Researcher: The binder covers a largely helical surface of the zinc resistance-associated protein from Pseudomonadota, where charged side chains surround a few nonpolar ones.

The target sequence is MKTTLMKALGMLALGLMTGGAQADWNRGGPAYTQTRHQSQQIDARQDRQAERIRTARRTGQLTRSELRALMNEQHEIRAMERRFRADGVIKPREYRHLDRALDTASRHIRAEAHDRQARSAYGHPSRFN

The starting design, a 63-residue minibinder, is MSEAEERRRRARALRREIDRFLRDAEAYRERAAQGINPEVESSGDDLELRQFLIKQKLSRLLQ

Predicted starting complex, target first:
């Protein structure tokens, strides 16, 4: 019964794509599906980054000031994603913007949480690229 | 196991997580009213992160 219910929901979605003339007018009927997929990927990346921040804070790898900076960045990315999704479609340039922002945030988490090696490396400052 | 059963299972788990968060947030408010110290600050920080994660999980569940 419950498996039948999920199949019915799946068949309903297929019915909309095949029998839904409004999706045909926009040859980008898949554009809304792509935006949902992209948004799910962005959300998953943010979840992983937030978990990394939480773990780093709990294990003493972040000062409170560093935590604040990292979380402000996460909130800004979330706000940006909401703005780009406002009309139901994330444009390619908007997605690239989010992707770059998430990459930058990941780098900042790494630098603040794990950078004891850079601090102790060989008695002189070094740079990682 | 069906996809519908998995989704309902995730919904129940998230509901329990939200209930725990709300209880912990209330306890935090009571402790913060008695004074701020490093342990209270750490608990508040963790609650903020838990809230962020809960909002993300809810968003995915509703998609």
């Amino acid at each position: 019964m419950k498996t039948t219910l999920m199949k019915a929901l799946g068949m309903l979605a297929l019915g909309l794509m095949t029998g839904g003339a409004q999706a045909d007018w926009n040859r980008g009927g898949p554009a809304y599906t792509q935006t949902r997929h992209q948004s799910q990927q962005i959300d998953a990346r943010q979840d992983r980054q937030a978990e990394r921040i939480r773990t780093a804070r709990r294990t003493g790898q972040l000062t409170r000031s560093e935590l604040r900076a990292l979380m402000n960045e996460q909130h800004e990315i979330r706000a940006m994603e909401r703005r780009f999704r406002a009309d139901g479609v994330i444009k390619p340039r908007e997605y690239r913007h989010l992707d770059r922002a998430l990459d930058t945030a990941s780098r900042h988490i790494r630098a603040e949480a794990h950078d004891r090696q850079a601090r102790s490396a060989y008695g002189h400052p070094s740079r990682f690229n | 196991m069906s996809e519908a059963e998995e989704r309902r299972r995730r919904a129940r788990a998230l509901r329990r997580e939200i209930d725990r968060f709300l209880r912990d947030a209330e306890a935090y408010r009571e402790r913060a009213a008695q004074g701020i110290n490093p342990e209270v600050e750490s608990s508040g920080d963790d609650l903020e992160l838990r809230q962020f994660l809960i909002k993300q999980k809810l968003s995915r569940l509703l998609q």

Modeller: All the structures and changes in binding here are computed, not measured. The binder lays its second helix along that surface. Each round edits the template, meaning the best binder so far.

Researcher: The first round takes the binder's alanine 4 to methionine, aspartate 45 to glutamate and serine 59 to tyrosine. Asp45 forms salt bridges with the target's Arg57, Arg64 and Arg68, Ser59 grazes its Asp43 and Arg78, and Ala4 has no stable contact.

Modeller: Predicted binding is about unchanged, so the template stays. In a shifted pose, Glu45 loses the target's Arg68 while Tyr59 hydrogen-bonds to its Arg82. Gain and loss may cancel.

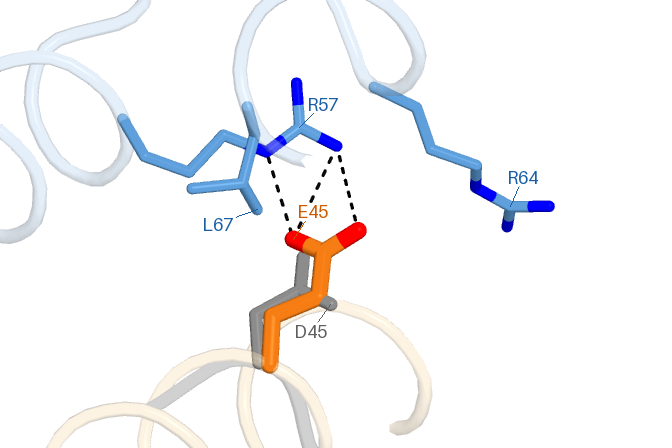
Aspartate 45 to glutamate near the target's Arg57, Arg64 and Leu67, with the old side chain gray, the new one orange and target residues blue. These views use one predicted model apiece and draw its polar contacts as dashes; only those that persist from model to model count as bonds in the text.

Researcher: What about glutamate 5 to lysine, glutamate 48 to lysine, arginine 50 to glutamate and glutamine 56 to aspartate? On the target, Glu48 engages Arg68 and His75, Arg50 lies against the like-charged Arg54, and Gln56 hydrogen-bonds to Gln46 and Arg78. Glu5 is free.

Modeller: The set is predicted to be harmless but no help, and is dropped. The pose moves and Lys48 has no partner. Glu50 pairs with the target's Arg54 and Arg58, and Asp56 with its Arg78, though close to its Asp47. The electrostatic trades probably balance.

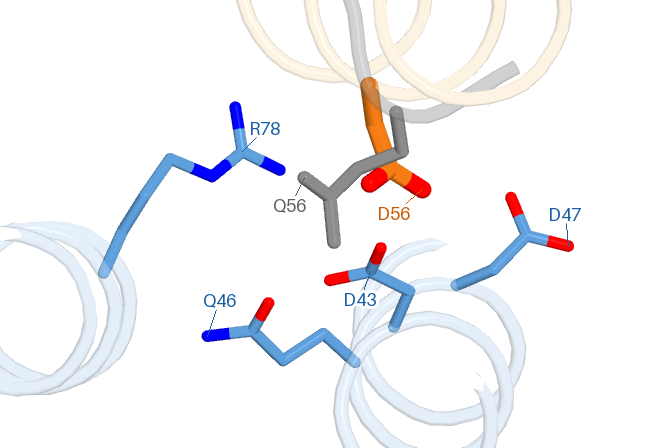
Glutamine 56 to aspartate, with the target's Asp43, Gln46, Asp47 and Arg78.

Researcher: Next come glutamate 5 to lysine, arginine 8 to tyrosine, leucine 49 to lysine and phenylalanine 52 to asparagine. Only the last two touch the target: Leu49 at Ile53, Arg54 and Met71, and Phe52 at Gln46, Ala50, Met71, Gln74 and His75.

Modeller: This variant is far less likely to bind, by the model, and has no reliable pose. Making two central hydrophobic residues polar is the likely cause.

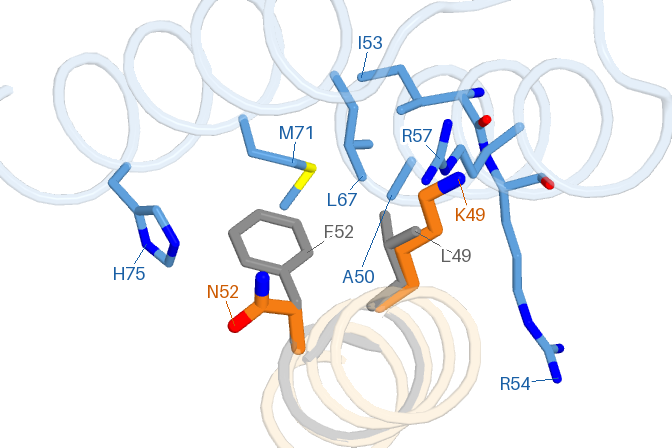
Phenylalanine 52 to asparagine and leucine 49 to lysine, with the target's Ala50, Arg54, Met71 and His75.

Researcher: And aspartate 46 to arginine, leucine 49 to arginine and glutamine 56 to histidine? Asp46 pairs with the target's Arg54, which Leu49 also touches, while Gln56 reaches its Gln46 and Arg78.

Modeller: The calculation strongly disfavors them and finds no convincing complex. The two new arginines would plausibly repel the target's Arg54.

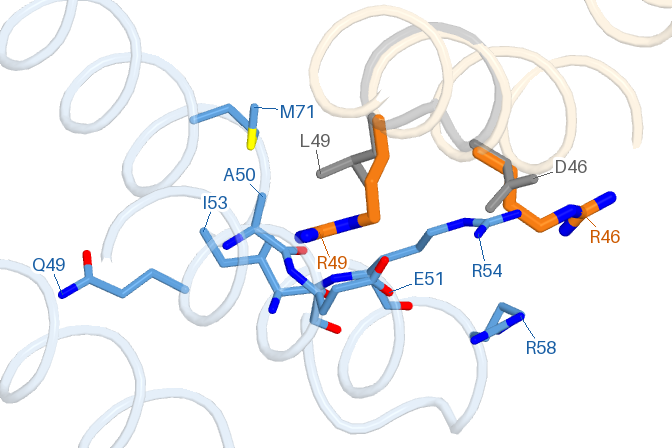
Leucine 49 to arginine and aspartate 46 to arginine, with the target's Ile53, Arg54, Arg58 and Met71.

Researcher: How does aspartate 45 to glutamate fare alone? Besides bridging three target arginines, Asp45 rests against the target's Leu67.

Modeller: It ranks worse. The bridge to the target's Arg68 goes again, and the binder's Leu49 loses the target's Ile53. The charge is the same, so the extra length seems a poorer fit.

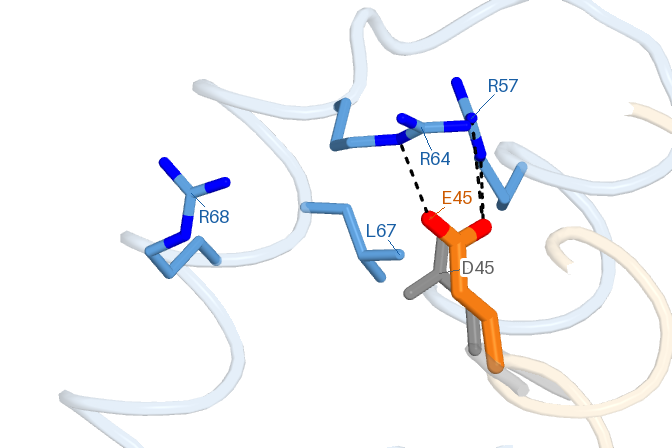
Aspartate 45 to glutamate, with the target's Arg57, Arg64, Leu67 and Arg68.

Researcher: Take aspartate 46 to threonine, glutamate 48 to arginine and leucine 53 to valine. The acids pair with the target's Arg54 and Arg68, and Leu53 covers its Asp47, Ala50 and Glu51.

Modeller: Predicted binding is sharply reduced, with no dependable pose. Losing two salt bridges while shortening a packing residue may be too much, although Lys48 is tolerated in the second round.

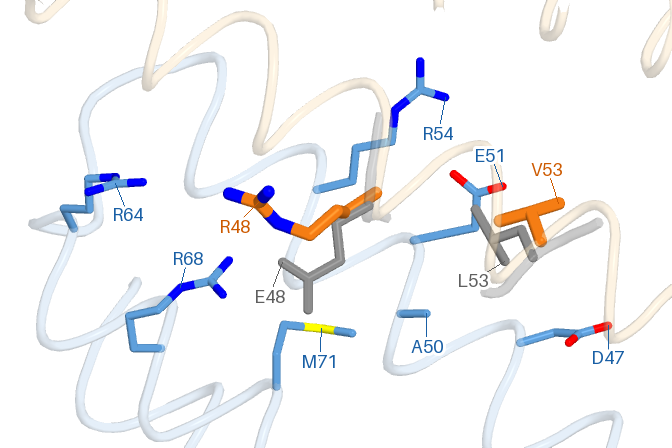
Glutamate 48 to arginine and leucine 53 to valine, with the target's Asp47, Ala50, Glu51 and Arg68.

Researcher: What of alanine 4 to tyrosine? Ala4, in the binder's first helix, makes no lasting contact.

Modeller: It ranks about the same and is not kept. The pose shifts, but Tyr4 finds no partner either, presumably because it lies outside the interface.

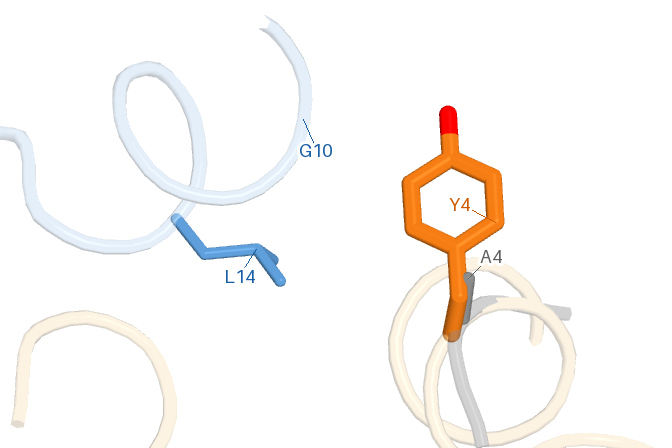
Alanine 4 to tyrosine, with the target's Gly10 and Leu14.

Researcher: Then come serine 2 to alanine, glutamate 3 to tyrosine, glutamate 41 to serine and leucine 49 to glutamine. The first two are free, Glu41 pairs with the target's Arg64, and Leu49 sits against its Ile53, Arg54 and Met71.

Modeller: These are predicted to be very harmful, leaving the binder's placement uncertain. A lost salt bridge and a polar amide in a nonpolar spot could each contribute.

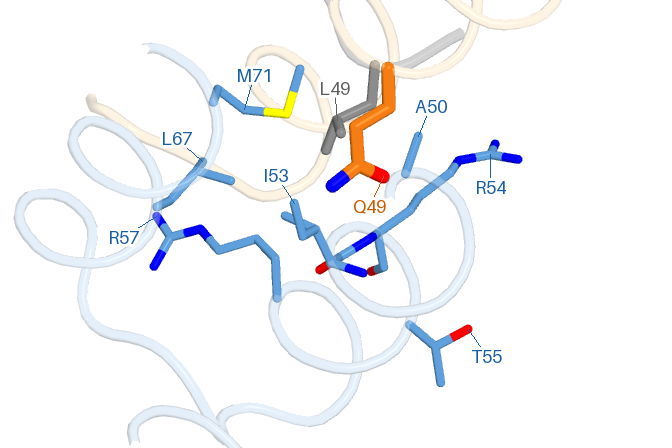
Leucine 49 to glutamine, with the target's Ala50, Ile53, Arg54, Leu67 and Met71.

Researcher: Consider aspartate 45 to tryptophan, leucine 49 to methionine, leucine 53 to tyrosine and glutamine 63 to asparagine. Asp45 holds the target's arginine cluster, the leucines contact its Met71 and Ala50 respectively, and Gln63 hydrogen-bonds to its Gln40.

Modeller: The variant ranks far worse, and no credible pose emerges. Tryptophan cannot replace the salt bridges, and the two new rings may crowd the interface.

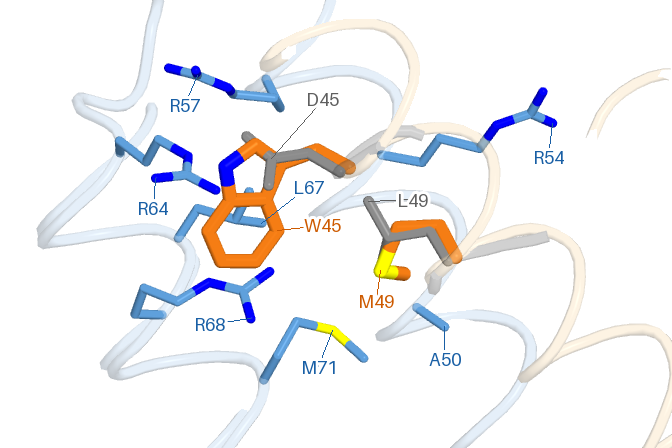
Aspartate 45 to tryptophan and leucine 49 to methionine, with the target's Arg57, Arg64, Arg68 and Met71.

Researcher: How about glutamate 3 to methionine, glutamate 48 to phenylalanine and phenylalanine 52 to leucine? Glu3 is free, Glu48 contacts the target's Arg68 and His75, and Phe52 spreads over its Met71, Gln74 and His75.

Modeller: By the model, binding becomes much less likely, with no settled pose. Leucine may not fill the space of the Phe52 ring, though the polar contacts of Glu48 are removed too.

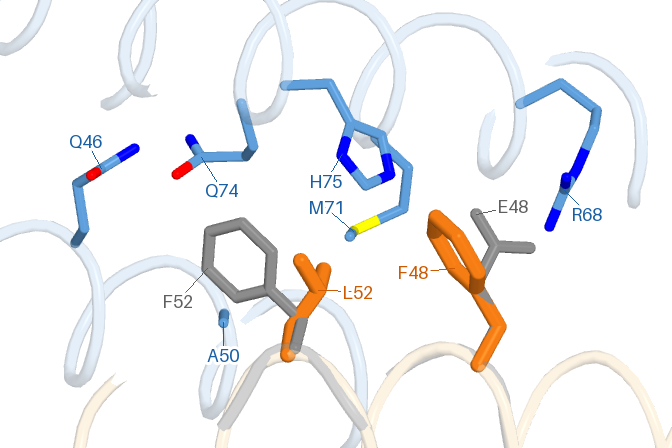
Phenylalanine 52 to leucine and glutamate 48 to phenylalanine, with the target's Arg68, Met71, Gln74 and His75.

Researcher: Now take glutamate 41 to alanine, glutamate 48 to arginine, leucine 53 to phenylalanine and glutamine 56 to glutamate. In that order, the old residues contact the target's Arg64, Arg68, Ala50 and Arg78, among others.

Modeller: They are heavily disfavored by the calculation, which cannot place the binder reliably. Two salt bridges are removed, and Phe53 may be too bulky, but the effects cannot be separated.

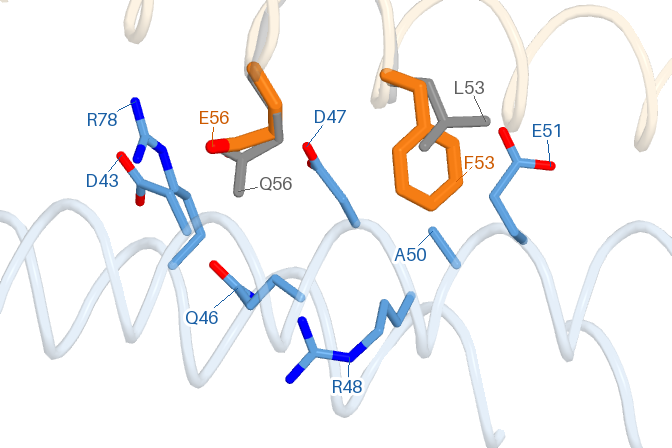
Leucine 53 to phenylalanine and glutamine 56 to glutamate, with the target's Asp47, Ala50, Glu51 and Arg78.

Researcher: What about leucine 53 to methionine, serine 59 to glutamate and arginine 60 to serine? On the target, Leu53 covers Asp47, Ala50 and Glu51, Ser59 brushes Asp43 and Arg78, and Arg60 pairs with Asp47.

Modeller: Predicted binding is improved, and this becomes the template. Glu59 bridges the target's Arg78 and Arg82, Met53 keeps its Ala50 and Glu51, and Ser60 hydrogen-bonds to its Asp43. The new bridges may outweigh the lost one and the hydrogen bonds that the binder's Gln56 gives up, but no edit is isolated.

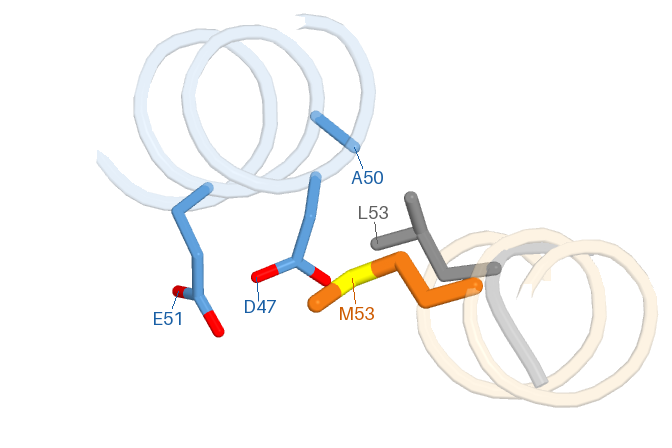
Leucine 53 to methionine, with the target's Asp47, Ala50 and Glu51.

Researcher: Next are glutamate 41 to aspartate, methionine 53 to glutamate and glutamate 59 to serine. On the target, Glu41 pairs with Arg64, Met53 lies on Ala50 and Glu51, and Glu59 bridges Arg78 and Arg82.

Modeller: The result ranks much worse and lacks a trustworthy pose. Glu53 would face the target's acidic Asp47 and Glu51, probably a repulsive arrangement, and Ser59 forfeits two bridges.

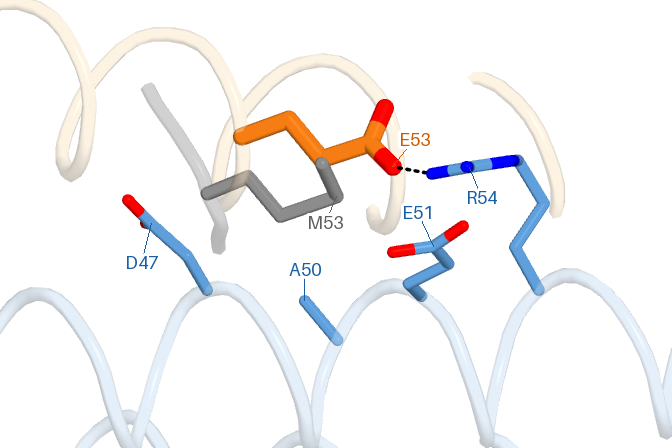
Methionine 53 to glutamate, with the target's Asp47, Ala50, Glu51 and Arg54.

Researcher: And leucine 49 to valine alone? In this template, Leu49 touches the target's Arg54, Leu67 and Met71.

Modeller: It is far more likely to bind, by the model, and is carried forward. Val49 nestles against the target's Ala50, Arg54 and Met71. A compact nonpolar side chain may let the helix seat better, though the modest change in contacts hardly explains so large a gain.

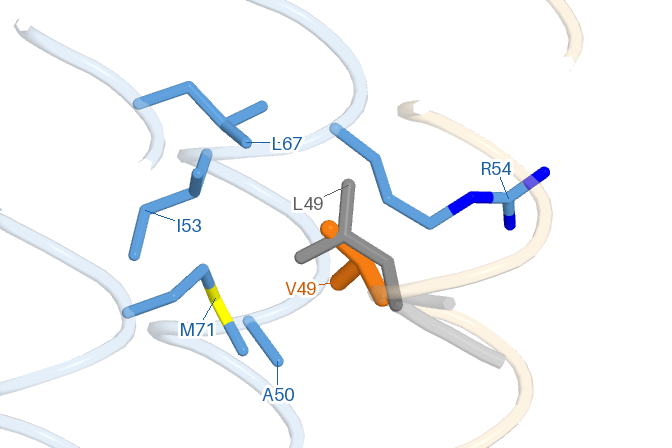
Leucine 49 to valine, with the target's Ala50, Ile53, Arg54, Leu67 and Met71.

Researcher: What does serine 42 to valine do? Ser42 only skims the target's Arg57 and Arg58.

Modeller: Predicted binding is reduced, so the edit is dropped. Val42 makes no stable contact here, perhaps leaving a nonpolar group exposed for no return.

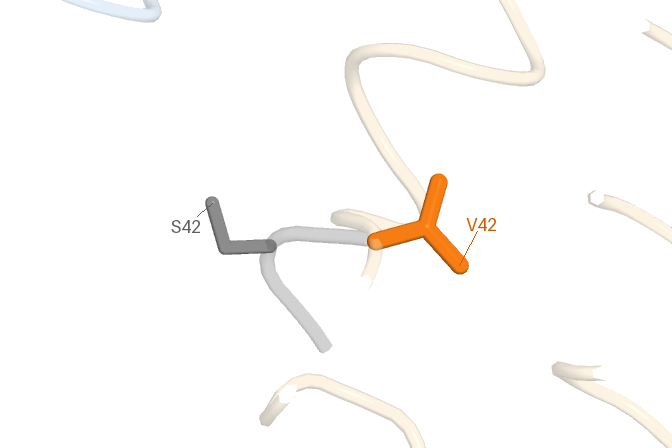
Serine 42 to valine, with no target residue near enough to draw.

Researcher: Take arginine 15 to valine, glutamine 51 to leucine, phenylalanine 52 to tyrosine and glutamate 59 to isoleucine. Arg15 is free. On the target, Gln51 touches Thr4, Phe52 meets Met71, Gln74, His75 and Arg78, and Glu59 bridges Arg78 and Arg82.

Modeller: The set is predicted to be very harmful. In an altered pose, Tyr52 retains only the target's Met71, Leu51 grazes its Leu5, and Ile59 touches its Arg82 without a bridge. Poorer ring packing and lost charge pairing are both plausible causes.

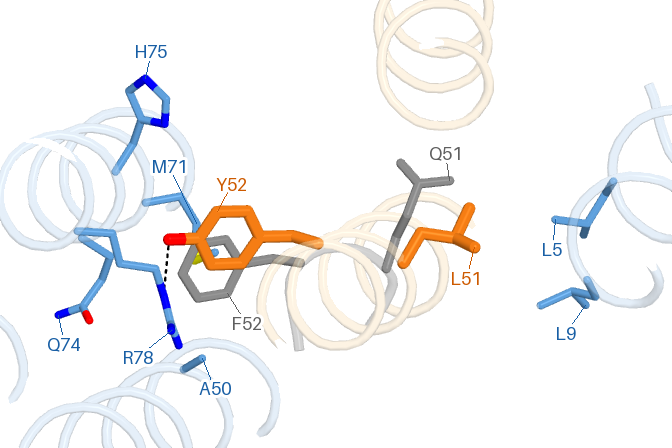
Phenylalanine 52 to tyrosine and glutamine 51 to leucine, with the target's Leu5, Met71, Gln74, His75 and Arg78.

Researcher: Then come aspartate 19 to glutamate, isoleucine 36 to serine, serine 42 to valine and glutamine 56 to isoleucine. The first two are free, and Ser42 skims the target's Arg57 and Arg58. Gln56 touches the target's Asp43 and Arg78 and hydrogen-bonds to the Asp43 backbone.

Modeller: The calculation favors this set, which becomes the template. Ile56 lies against the target's Asp43, Gln46 and Arg78, and Val42 now meets its Arg57 and Arg58, while Glu19 and Ser36 stay free. Added packing may explain the gain, but Val42 alone ranks worse, so any benefit from it seems to depend on the other edits.

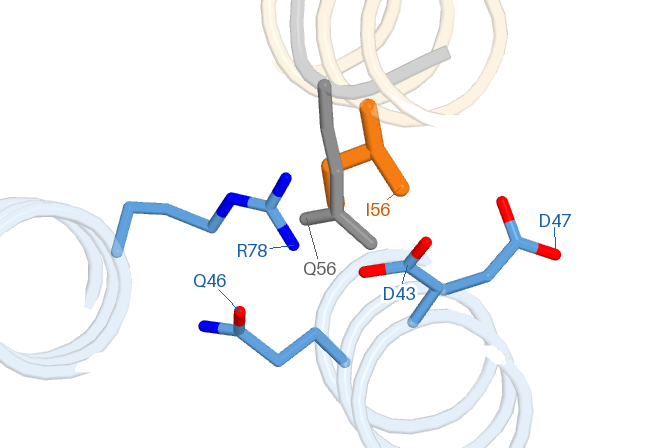
Glutamine 56 to isoleucine, with the target's Asp43, Gln46, Asp47 and Arg78.

Researcher: What about glutamate 41 to aspartate, arginine 50 to lysine, leucine 58 to proline and glutamine 63 to arginine? On the target, Glu41 contacts Arg64, Arg50 adjoins Arg54, Leu58 rests on Met11 and Leu12, and Gln63 hydrogen-bonds to Arg85.

Modeller: Predicted binding is greatly reduced, with no clear pose. Proline probably disrupts the binding helix, and Arg63 would face a like charge.

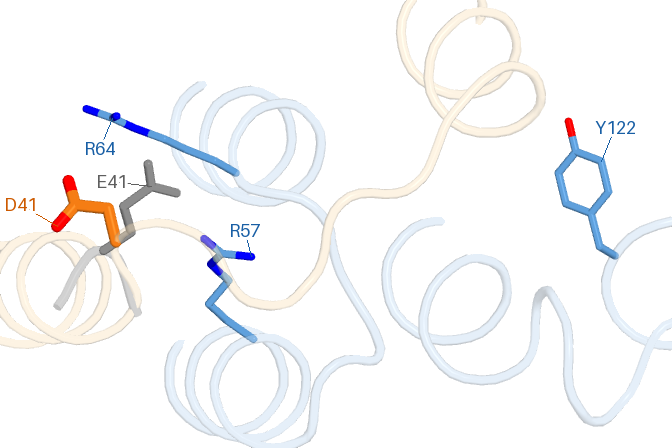
Glutamate 41 to aspartate, with the target's Arg57, Arg64 and Tyr122.

Researcher: And valine 49 to serine? Val49 sits among the target's Ala50, Arg54, Leu67 and Met71.

Modeller: That ranks far worse. Ser49 just brushes the target's Leu67 and Met71, the pose slides, and the binder's Val42 loses both arginine contacts. Smallness is apparently not enough without nonpolar surface.

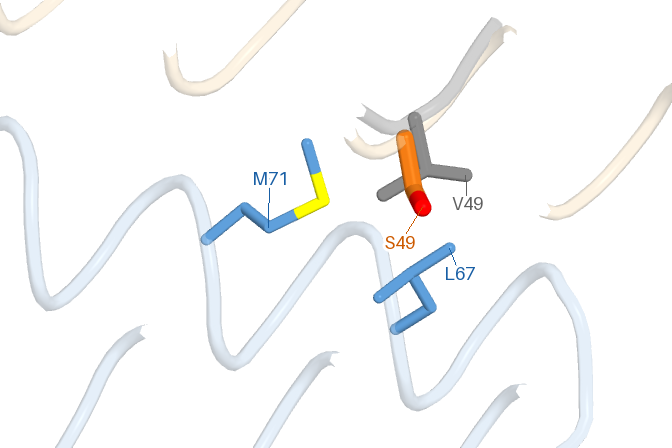
Valine 49 to serine, with the target's Leu67 and Met71.

Researcher: Which design comes out on top?

Modeller: The template from the seventeenth round ranks far better than the start, with a confidently predicted interface. It carries Glu19, Ser36, Val42, Val49, Met53, Ile56, Glu59 and Ser60.

Its sequence is MSEAEERRRRARALRREIERFLRDAEAYRERAAQGSNPEVEVSGDDLEVRQFMIKIKLESLLQ

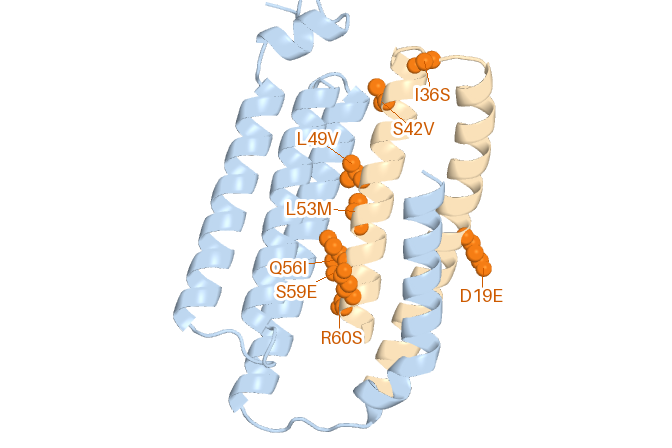
The final complex, with the target pale blue, the binder pale orange and side chains that differ from the start as orange spheres.

Researcher: So what does this target want from a binder?

Modeller: The predictions favor a helix with a nonpolar center and acidic residues on either side. The clearest preference is for compact valine at binder position 49, against the target's Ala50 and Met71. Phe52, Met53 and Ile56 extend that center, though the evidence for them comes from combined edits. The binder's Leu58, Phe21 and Leu22 also cover the target's hydrophobic N-terminal helix.

For charge pairing, the predictions favor aspartate over glutamate at binder position 45, facing the target's Arg57 and Arg64. The best design also sets Asp46 against the target's Arg54, and Glu59 against its Arg78 and Arg82.

They argue against a polar residue at binder position 49. With less certainty, they also argue against replacing Phe52, putting an acid or a bulky ring at 53, stripping several acids from the face that meets the target's arginines, or placing proline in the binding helix.